# Mutating a minibinder against a Halobellus protein

## The starting design

The starting design was a 91-residue minibinder directed at a halobacterial output domain-containing protein from Halobellus.

Target sequence: MKERPEQAVYRYDWEDVPPSVAVVEALSDSTGRDSTDLPTLNDSIDPDALDALCSDSTNDREAVTVTFAYADHTVTVLGDGAVVLDRDRTAHRLDQ

Starting binder sequence: SPDDFKLYIELKFKGGNSINFVLNKKNASLELIEALGKIADFFPDGTAWVEHDEDTPVEEVKELLEEIKGKKRIIDVIEAMMKFVEKLLKQ

Co-folded model of the target and the binder:
């Protein structure tokens, strides 16, 4: 059976892990690929800017959501520590 | 009061990328807007929506909304937000 969920949700503490690192770790865990086999995050989004936007401790927990394409997924990063990975729909057609 | 504003901002870029955030007096900073600009540089242009809650001071928000209405590029909208934040921080 070749089941992987269409959506995976990971939880992080932005005081401990930068969002940019968390995205790569979440993708590596979700796909089973080494982080070195994933596309470079900096080709999809400025990682330092992502970190600055999402981890600002003065934000309310709902204050920020960033959604972007990376590694054949739609990635959503929330200021409350969530990383949500949605598989791109075209990936399912390649599972035959 | 001018200290109670809350703006719901959506930047939606061509290709499906987006940023949603809530701007208020507590989190308004030049560093926040600069980070938005750096992220927006990676994405094709798009559209911005700004909504305010009922308690937001109309005058300051109205100036921002009028400036945004005439902009064609999302980066020009980000520049308008930077000037808005600069104005708030000078109070």
């Amino acid at each position: 059976m070749k089941e992987r969920p269409e959506q995976a949700v990971y939880r992080y503490d932005w005081e401990d892990v930068p969002p940019s690192v968390a995205v790569v770790e979440a993708l590596s865990d979700s796909t089973g690929r080494d982080s070195t086999d994933l596309p470079t995050l900096n080709d999809s989004i400025d990682p330092d800017a992502l970190d600055a936007l999402c981890s600002d401790s003065t934000n309310d927990r709902e204050a920020v959501t960033v959604t972007f394409a990376y590694a054949d997924h739609t990635v959503t990063v929330l200021g409350d520590g969530a990383v949500v990975l949605d598989r791109d729909r075209t990936a399912h057609r390649l599972d035959q | 009061s001018p200290d109670d504003f809350k703006l719901y901002i959506e930047l939606k870029f061509k290709g499906g990328n987006s940023i949603n955030f809530v701007l208020n007096k507590k989190n308004a900073s030049l560093e926040l807007i600069e980070a938005l600009g750096k992220i927006a540089d990676f994405f094709p242009d798009g559209t911005a929506w700004v909504e305010h809650d009922e308690d937001t001071p109309v005058e300051e928000v109205k100036e921002l909304l009028e400036e945004i209405k005439g902009k064609k590029r999302i980066i020009d909208v980000i520049e308008a937000m930077m000037k808005f934040v600069e104005k708030l921080l000078k109070q």

All structures and outcomes described here were computed from models of the complex, and none was measured.

The binder's second strand, from N17 to V22, lay along a target strand, forming backbone hydrogen bonds with the target's A63, T65 and T67. Its first helix set L32, A35, L36, K38 and I39 against a largely nonpolar patch made of the target's I45, A49 and L53. Farther along, binder F42 covered target residues 42 to 46, and binder F43 met the target's I45 and F68. In a binder loop, N27 reached the target's T58 and N59.

Each round tested one mutation on the current lead, the best design up to that point.

## Round 1: F21N

F21N, in the binder's second strand, was predicted to be very harmful. The phenylalanine had rested on the target's V64, whereas asparagine only grazed N59, A63 and V64. A small polar amide was probably a poor substitute for a ring covering a nonpolar surface.

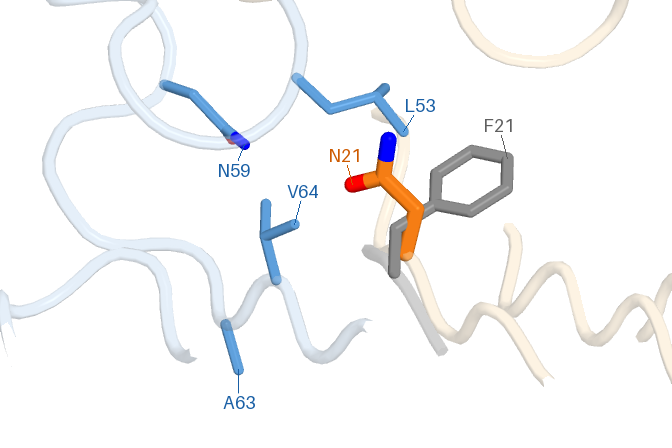
F21N beside target L53, N59, A63 and V64, with the old side chain gray, the new one orange and target residues blue. Each close-up shows one of several predicted models, with close polar atoms joined by dashes; the discussion ignores those that don't recur across predictions.

## Round 2: S18G

With S18G, in the same strand, the modelled interface improved, and this design became the current lead. Glycine kept the backbone hydrogen bond to the target's T67. Binder N17, I19 and L32 gained contact with target T67, L53 and D56, respectively, while N17 lost its bond to target A69 and binder F43 left target I45 and F68. Removing the side chain may have let the strand settle differently.

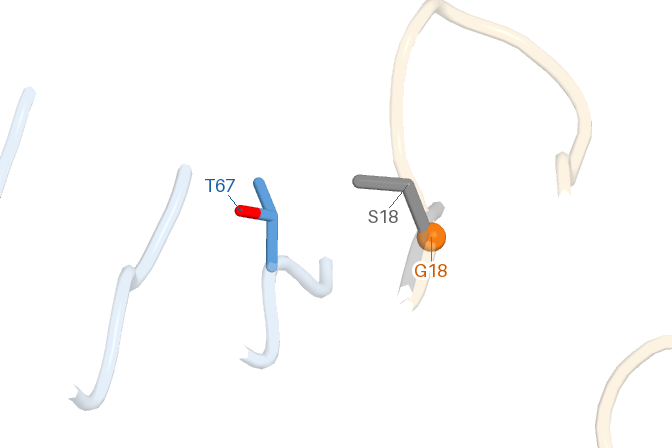
S18G and the target's T67.

## Round 3: L32F

The helix mutation L32F was predicted to be harmful. Leucine had touched the target's L53 and D56; phenylalanine kept L53 but exchanged D56 for V64. Binder F21 lost contact with target L53, and N27 lost its hydrogen bond to target N59, suggesting that the larger ring displaced its neighbours.

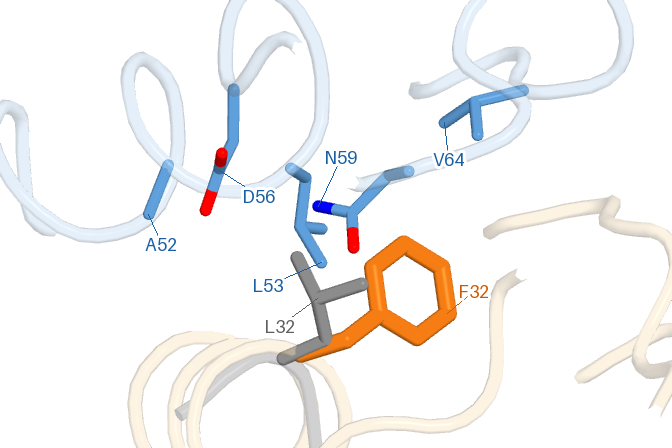
L32F among target A52, L53, D56, N59 and V64.

## Round 4: N27A

The modelled interface deteriorated sharply with N27A, in the binder loop. Asparagine had lain against the target's T58 and N59 and hydrogen-bonded to the latter, but alanine made no lasting contact. The binder shifted, and its V22 lost the backbone bond to target A63. The loop contact therefore seemed to help hold that end of the strand pairing.

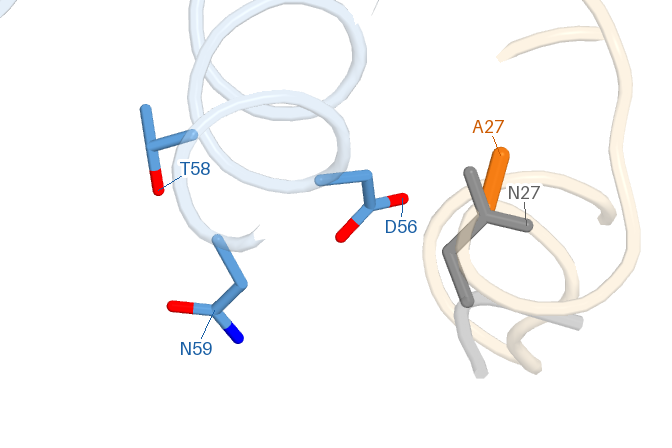
N27A with target D56, T58 and N59.

## Round 5: N20D

N20D, in the binder strand, was predicted to be harmful. The backbone hydrogen bond to the target's T65 survived, but binder N17, N27 and L32 lost contact with target T67, T58 and D56, respectively. A negative charge might be unwelcome near this acidic target, although the local contacts offered no explanation.

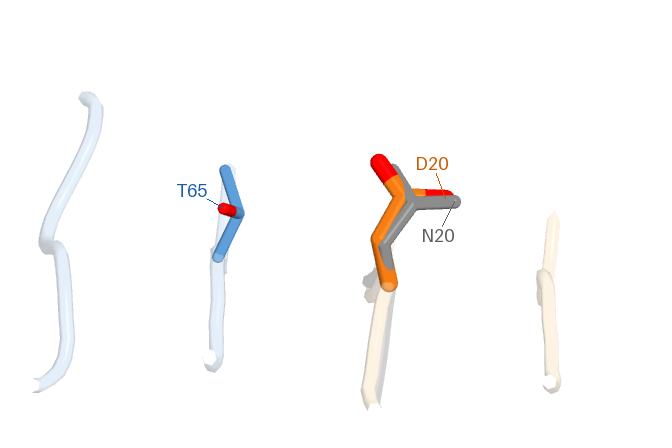
N20D next to target T65.

## Round 6: N27S

N27S made the modelled interface deteriorate severely. Serine still touched the target's N59, but lost both the hydrogen bond to it and the contact with T58. Binder V22 again lost its backbone bond to target A63. The hydroxyl was apparently held too close to the backbone to replace the amide.

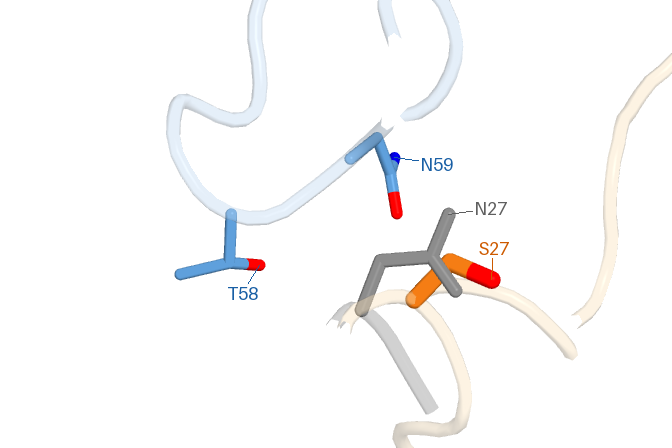
N27S facing target T58 and N59.

## Round 7: N27D

N27D was predicted to be strongly harmful. Although nearly the same shape as asparagine, aspartate merely brushed the target's N59 and made no hydrogen bond. It lacks the amide's donor group and brought a negative charge toward a target loop containing D56 and D60, either of which could have mattered.

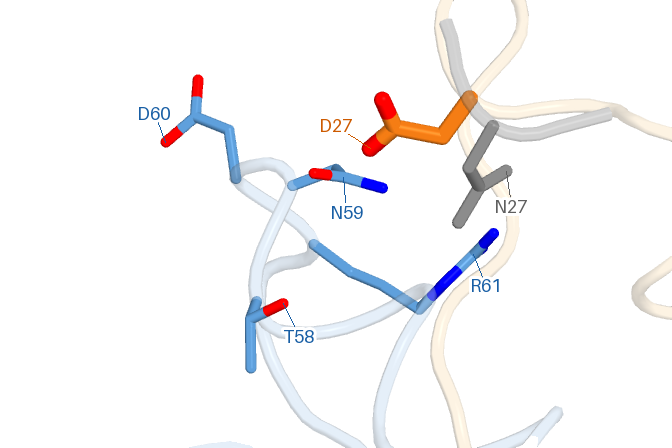
N27D near target T58, N59, D60 and R61.

## Round 8: F42Y

F42Y, in the binder helix, was predicted to be helpful and was carried forward with S18G. Phenylalanine had lain against the target's N42, S44, I45 and D46. Tyrosine preserved that coverage and added hydrogen bonds to the backbone of target N42 and D46, as well as to the N42 side chain. Its hydroxyl plausibly satisfied polar groups that a bare ring could only cover. Elsewhere, binder L32 lost contact with target L53.

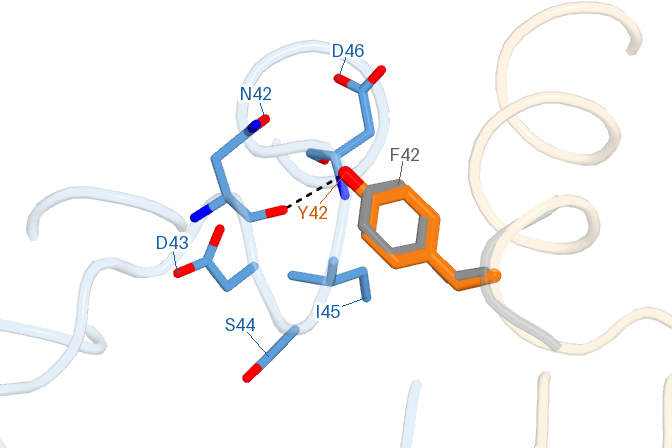
F42Y against target N42, D43, S44, I45 and D46.

## Round 9: N20S

Under N20S, the modelled interface deteriorated. Serine retained the backbone bond to the target's T65, so the immediate contacts did not account for the result. Farther away, binder F21 lost target L53, and binder L32 traded target D56 for L53.

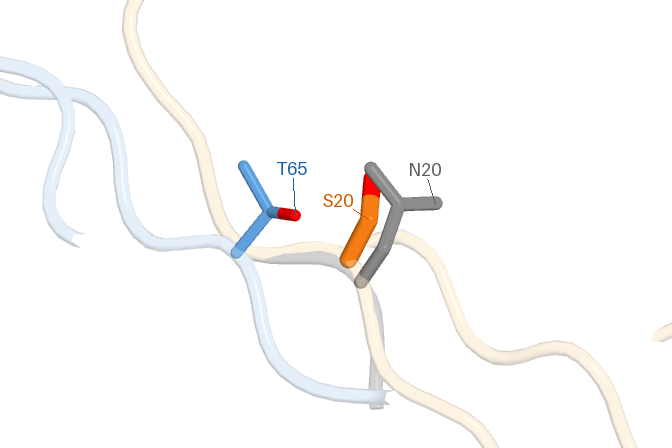
N20S alongside target T65.

## Round 10: K38R

The modelled interface improved with the helix mutation K38R, which joined S18G + F42Y in the current lead. Lysine had touched the target's D46 and A49; arginine kept both and formed a salt bridge with D46. Its longer reach and broad guanidinium group probably suited the carboxylate better. Binder L32 also regained target L53.

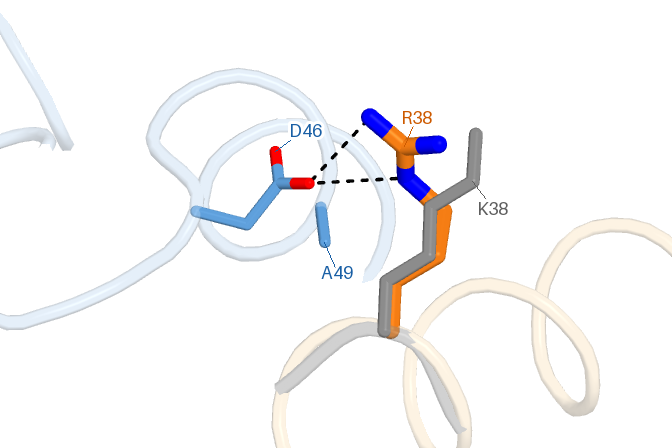
K38R with target D46 and A49.

## Round 11: I19T

I19T, in the binder strand, was predicted to be highly harmful. Isoleucine had nestled against the target's L53 and V66, while threonine scarcely reached T65 and V66. Both residues are β-branched and suit strands, so the likelier cause was the loss of nonpolar bulk between the target's helix and strand.

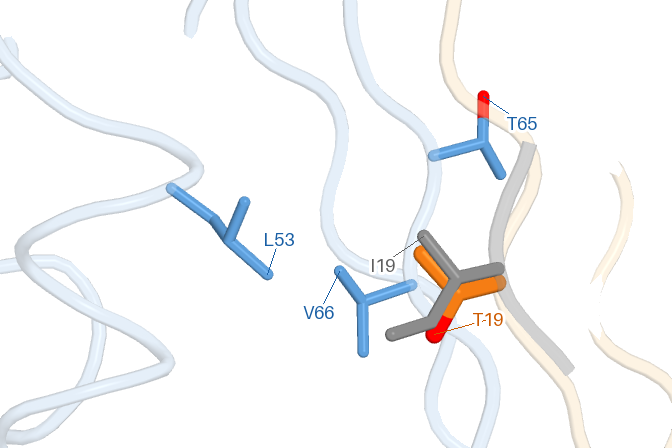
I19T near target L53, T65 and V66.

## Round 12: I39M

A large deterioration of the modelled interface followed I39M, in the binder helix. Methionine kept isoleucine's contacts with the target's I45 and A49 and extended to L50 and L53. However, binder I19, N27 and L32 lost target L53, T58 and D56, respectively. The longer chain may have gained its contacts by pushing the rest of the binder out of place.

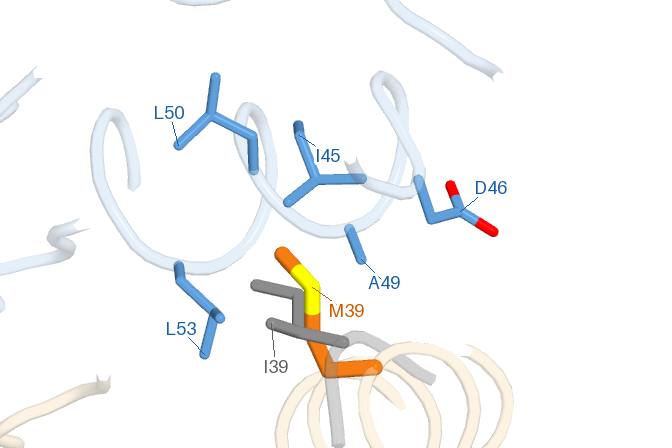
I39M among target I45, D46, A49, L50 and L53.

## Round 13: N20D

N20D, now tested on S18G + K38R + F42Y, was predicted to be harmless, ranking about level with the current lead, which was retained. The backbone bond to the target's T65 persisted, and binder K26 gained contact with target T58. The losses of round 5 did not recur, so the effect of this charge may have depended on the surrounding design.

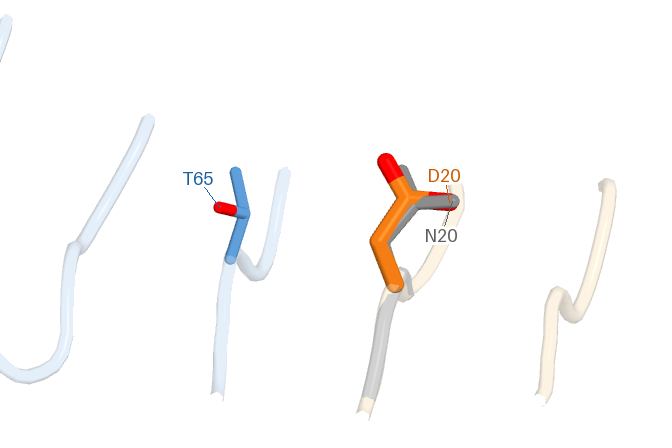
N20D beside target T65.

## Round 14: A35M

A35M, in the binder helix, was predicted to be very harmful. Alanine had sat against the target's A49, and methionine reached A52 as well. Binder I19, N27 and L32 lost the same contacts as with I39M, as though the extra bulk had wedged the helices apart.

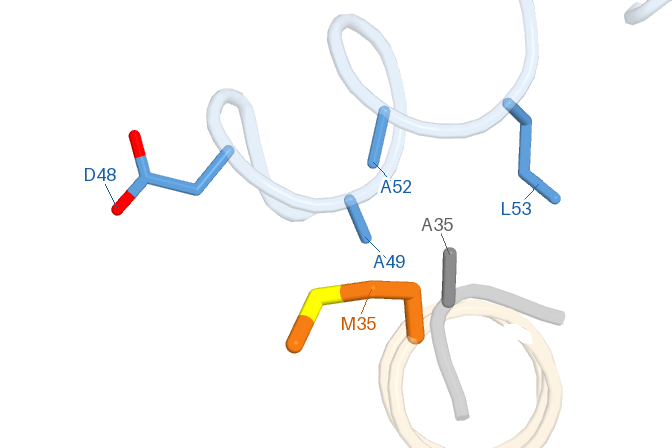
A35M facing target D48, A49, A52 and L53.

## Round 15: I19H

With I19H, the modelled interface deteriorated greatly. The binder could no longer be placed reliably, so no new contacts could be assigned. A polar, flat imidazole presumably fitted badly where isoleucine had met the target's L53 and V66.

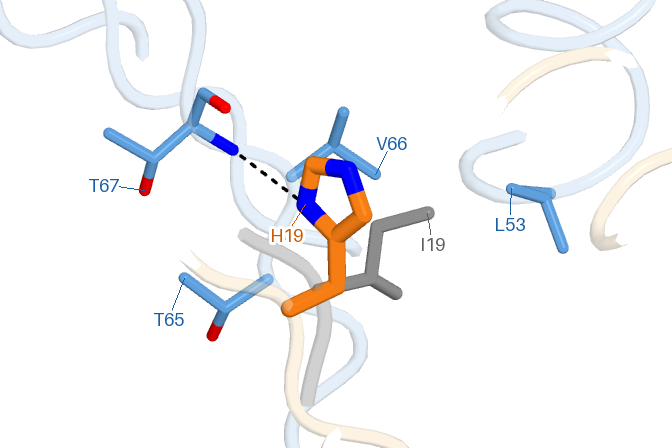
I19H with target L53, T65, V66 and T67.

## Round 16: F43L

F43L, in the loop after the binder helix, was predicted to be markedly harmful. In the current lead, phenylalanine only skimmed the target's S44, and leucine made no stable contact. So small a change did not explain the outcome. Binder N17 and I19 lost target T67 and L53, respectively, hinting that the ring supported the binder's own structure.

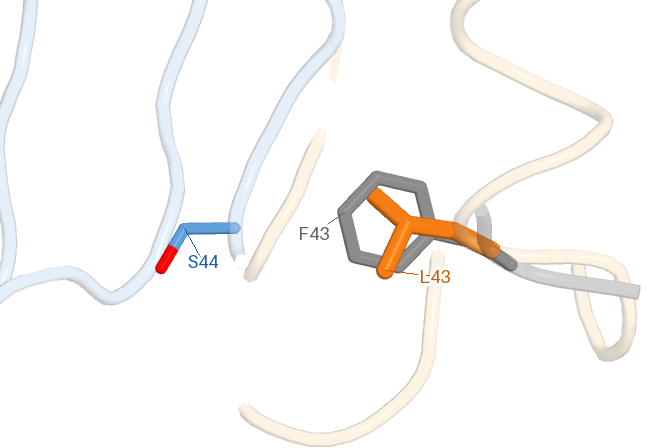
F43L near target S44.

## Round 17: A35L

A35L caused the modelled interface to deteriorate steeply. Like methionine, leucine added the target's A52 to the existing A49 contact. Binder F21 and L32 both lost target L53, and N27 lost its hydrogen bond to target N59, again consistent with crowding.

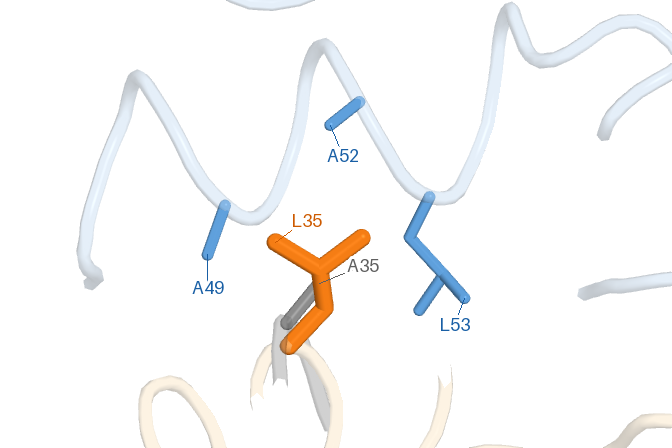
A35L against target A49, A52 and L53.

## Round 18: A35I

A35I was predicted to be harmful, though less so than A35M or A35L. Isoleucine touched the target's A52 and L53 in addition to A49. Binder N20 gained a hydrogen bond to target T65, but F21 lost target L53 and V64, and V22 lost its backbone bond to target A63. Here too, a larger side chain appeared to gain local contact at its neighbours' expense.

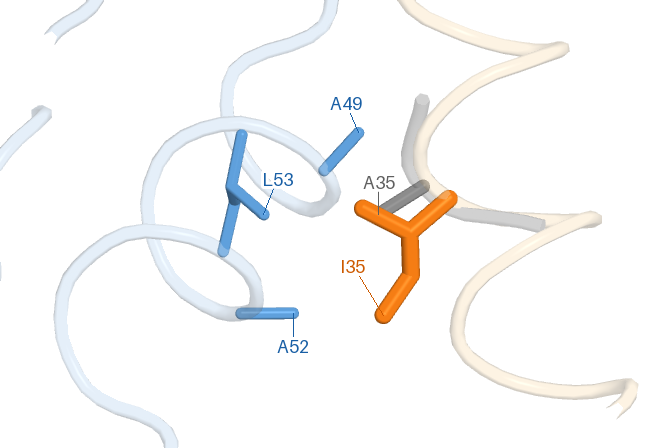
A35I beside target A49, A52 and L53.

## The final design

The best design was S18G + K38R + F42Y. Its interface was modelled with confidence and was predicted to be far better than that of the starting design.

Final binder sequence: SPDDFKLYIELKFKGGNGINFVLNKKNASLELIEALGRIADYFPDGTAWVEHDEDTPVEEVKELLEEIKGKKRIIDVIEAMMKFVEKLLKQ

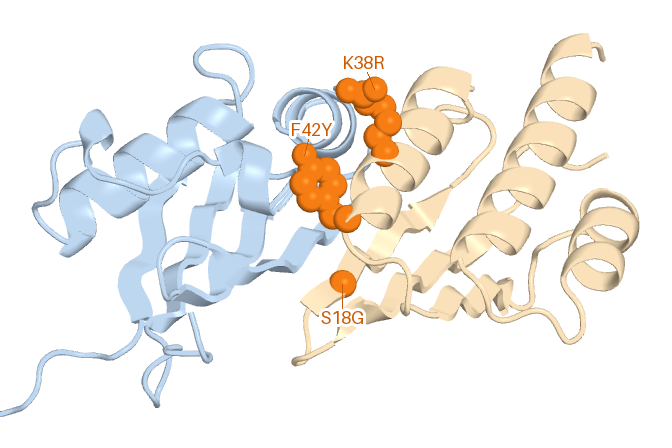
The final complex, with the target pale blue, the binder pale orange and side chains that differ from the start shown as orange spheres.

## What this target wants from a binder

The predictions favored a binder strand paired through its backbone with the target's A63, T65 and T67. Along it, glycine was preferred to serine at binder position 18, while I19 and F21 needed nonpolar bulk to cover the target's L53, V66 and V64. Polar replacements at those two positions fared very poorly. Nothing tested at binder position 20 bettered asparagine.

On the binder helix, the models favored a close nonpolar fit to the target's I45, A49 and L53, supplied by L32, A35, L36 and I39. Larger residues at position 35, phenylalanine at 32 and methionine at 39 were best avoided, since each reached new target residues while contacts elsewhere were lost. Binder F43 was worth keeping despite its minimal direct contact.

At the edges of the interface, the predictions favored specific polar partners: binder N27 for the target's N59, R38 for a salt bridge with its D46, and Y42 for hydrogen bonds to its N42 and the backbone of D46. Alanine, serine and aspartate were all poor replacements for the amide of binder N27.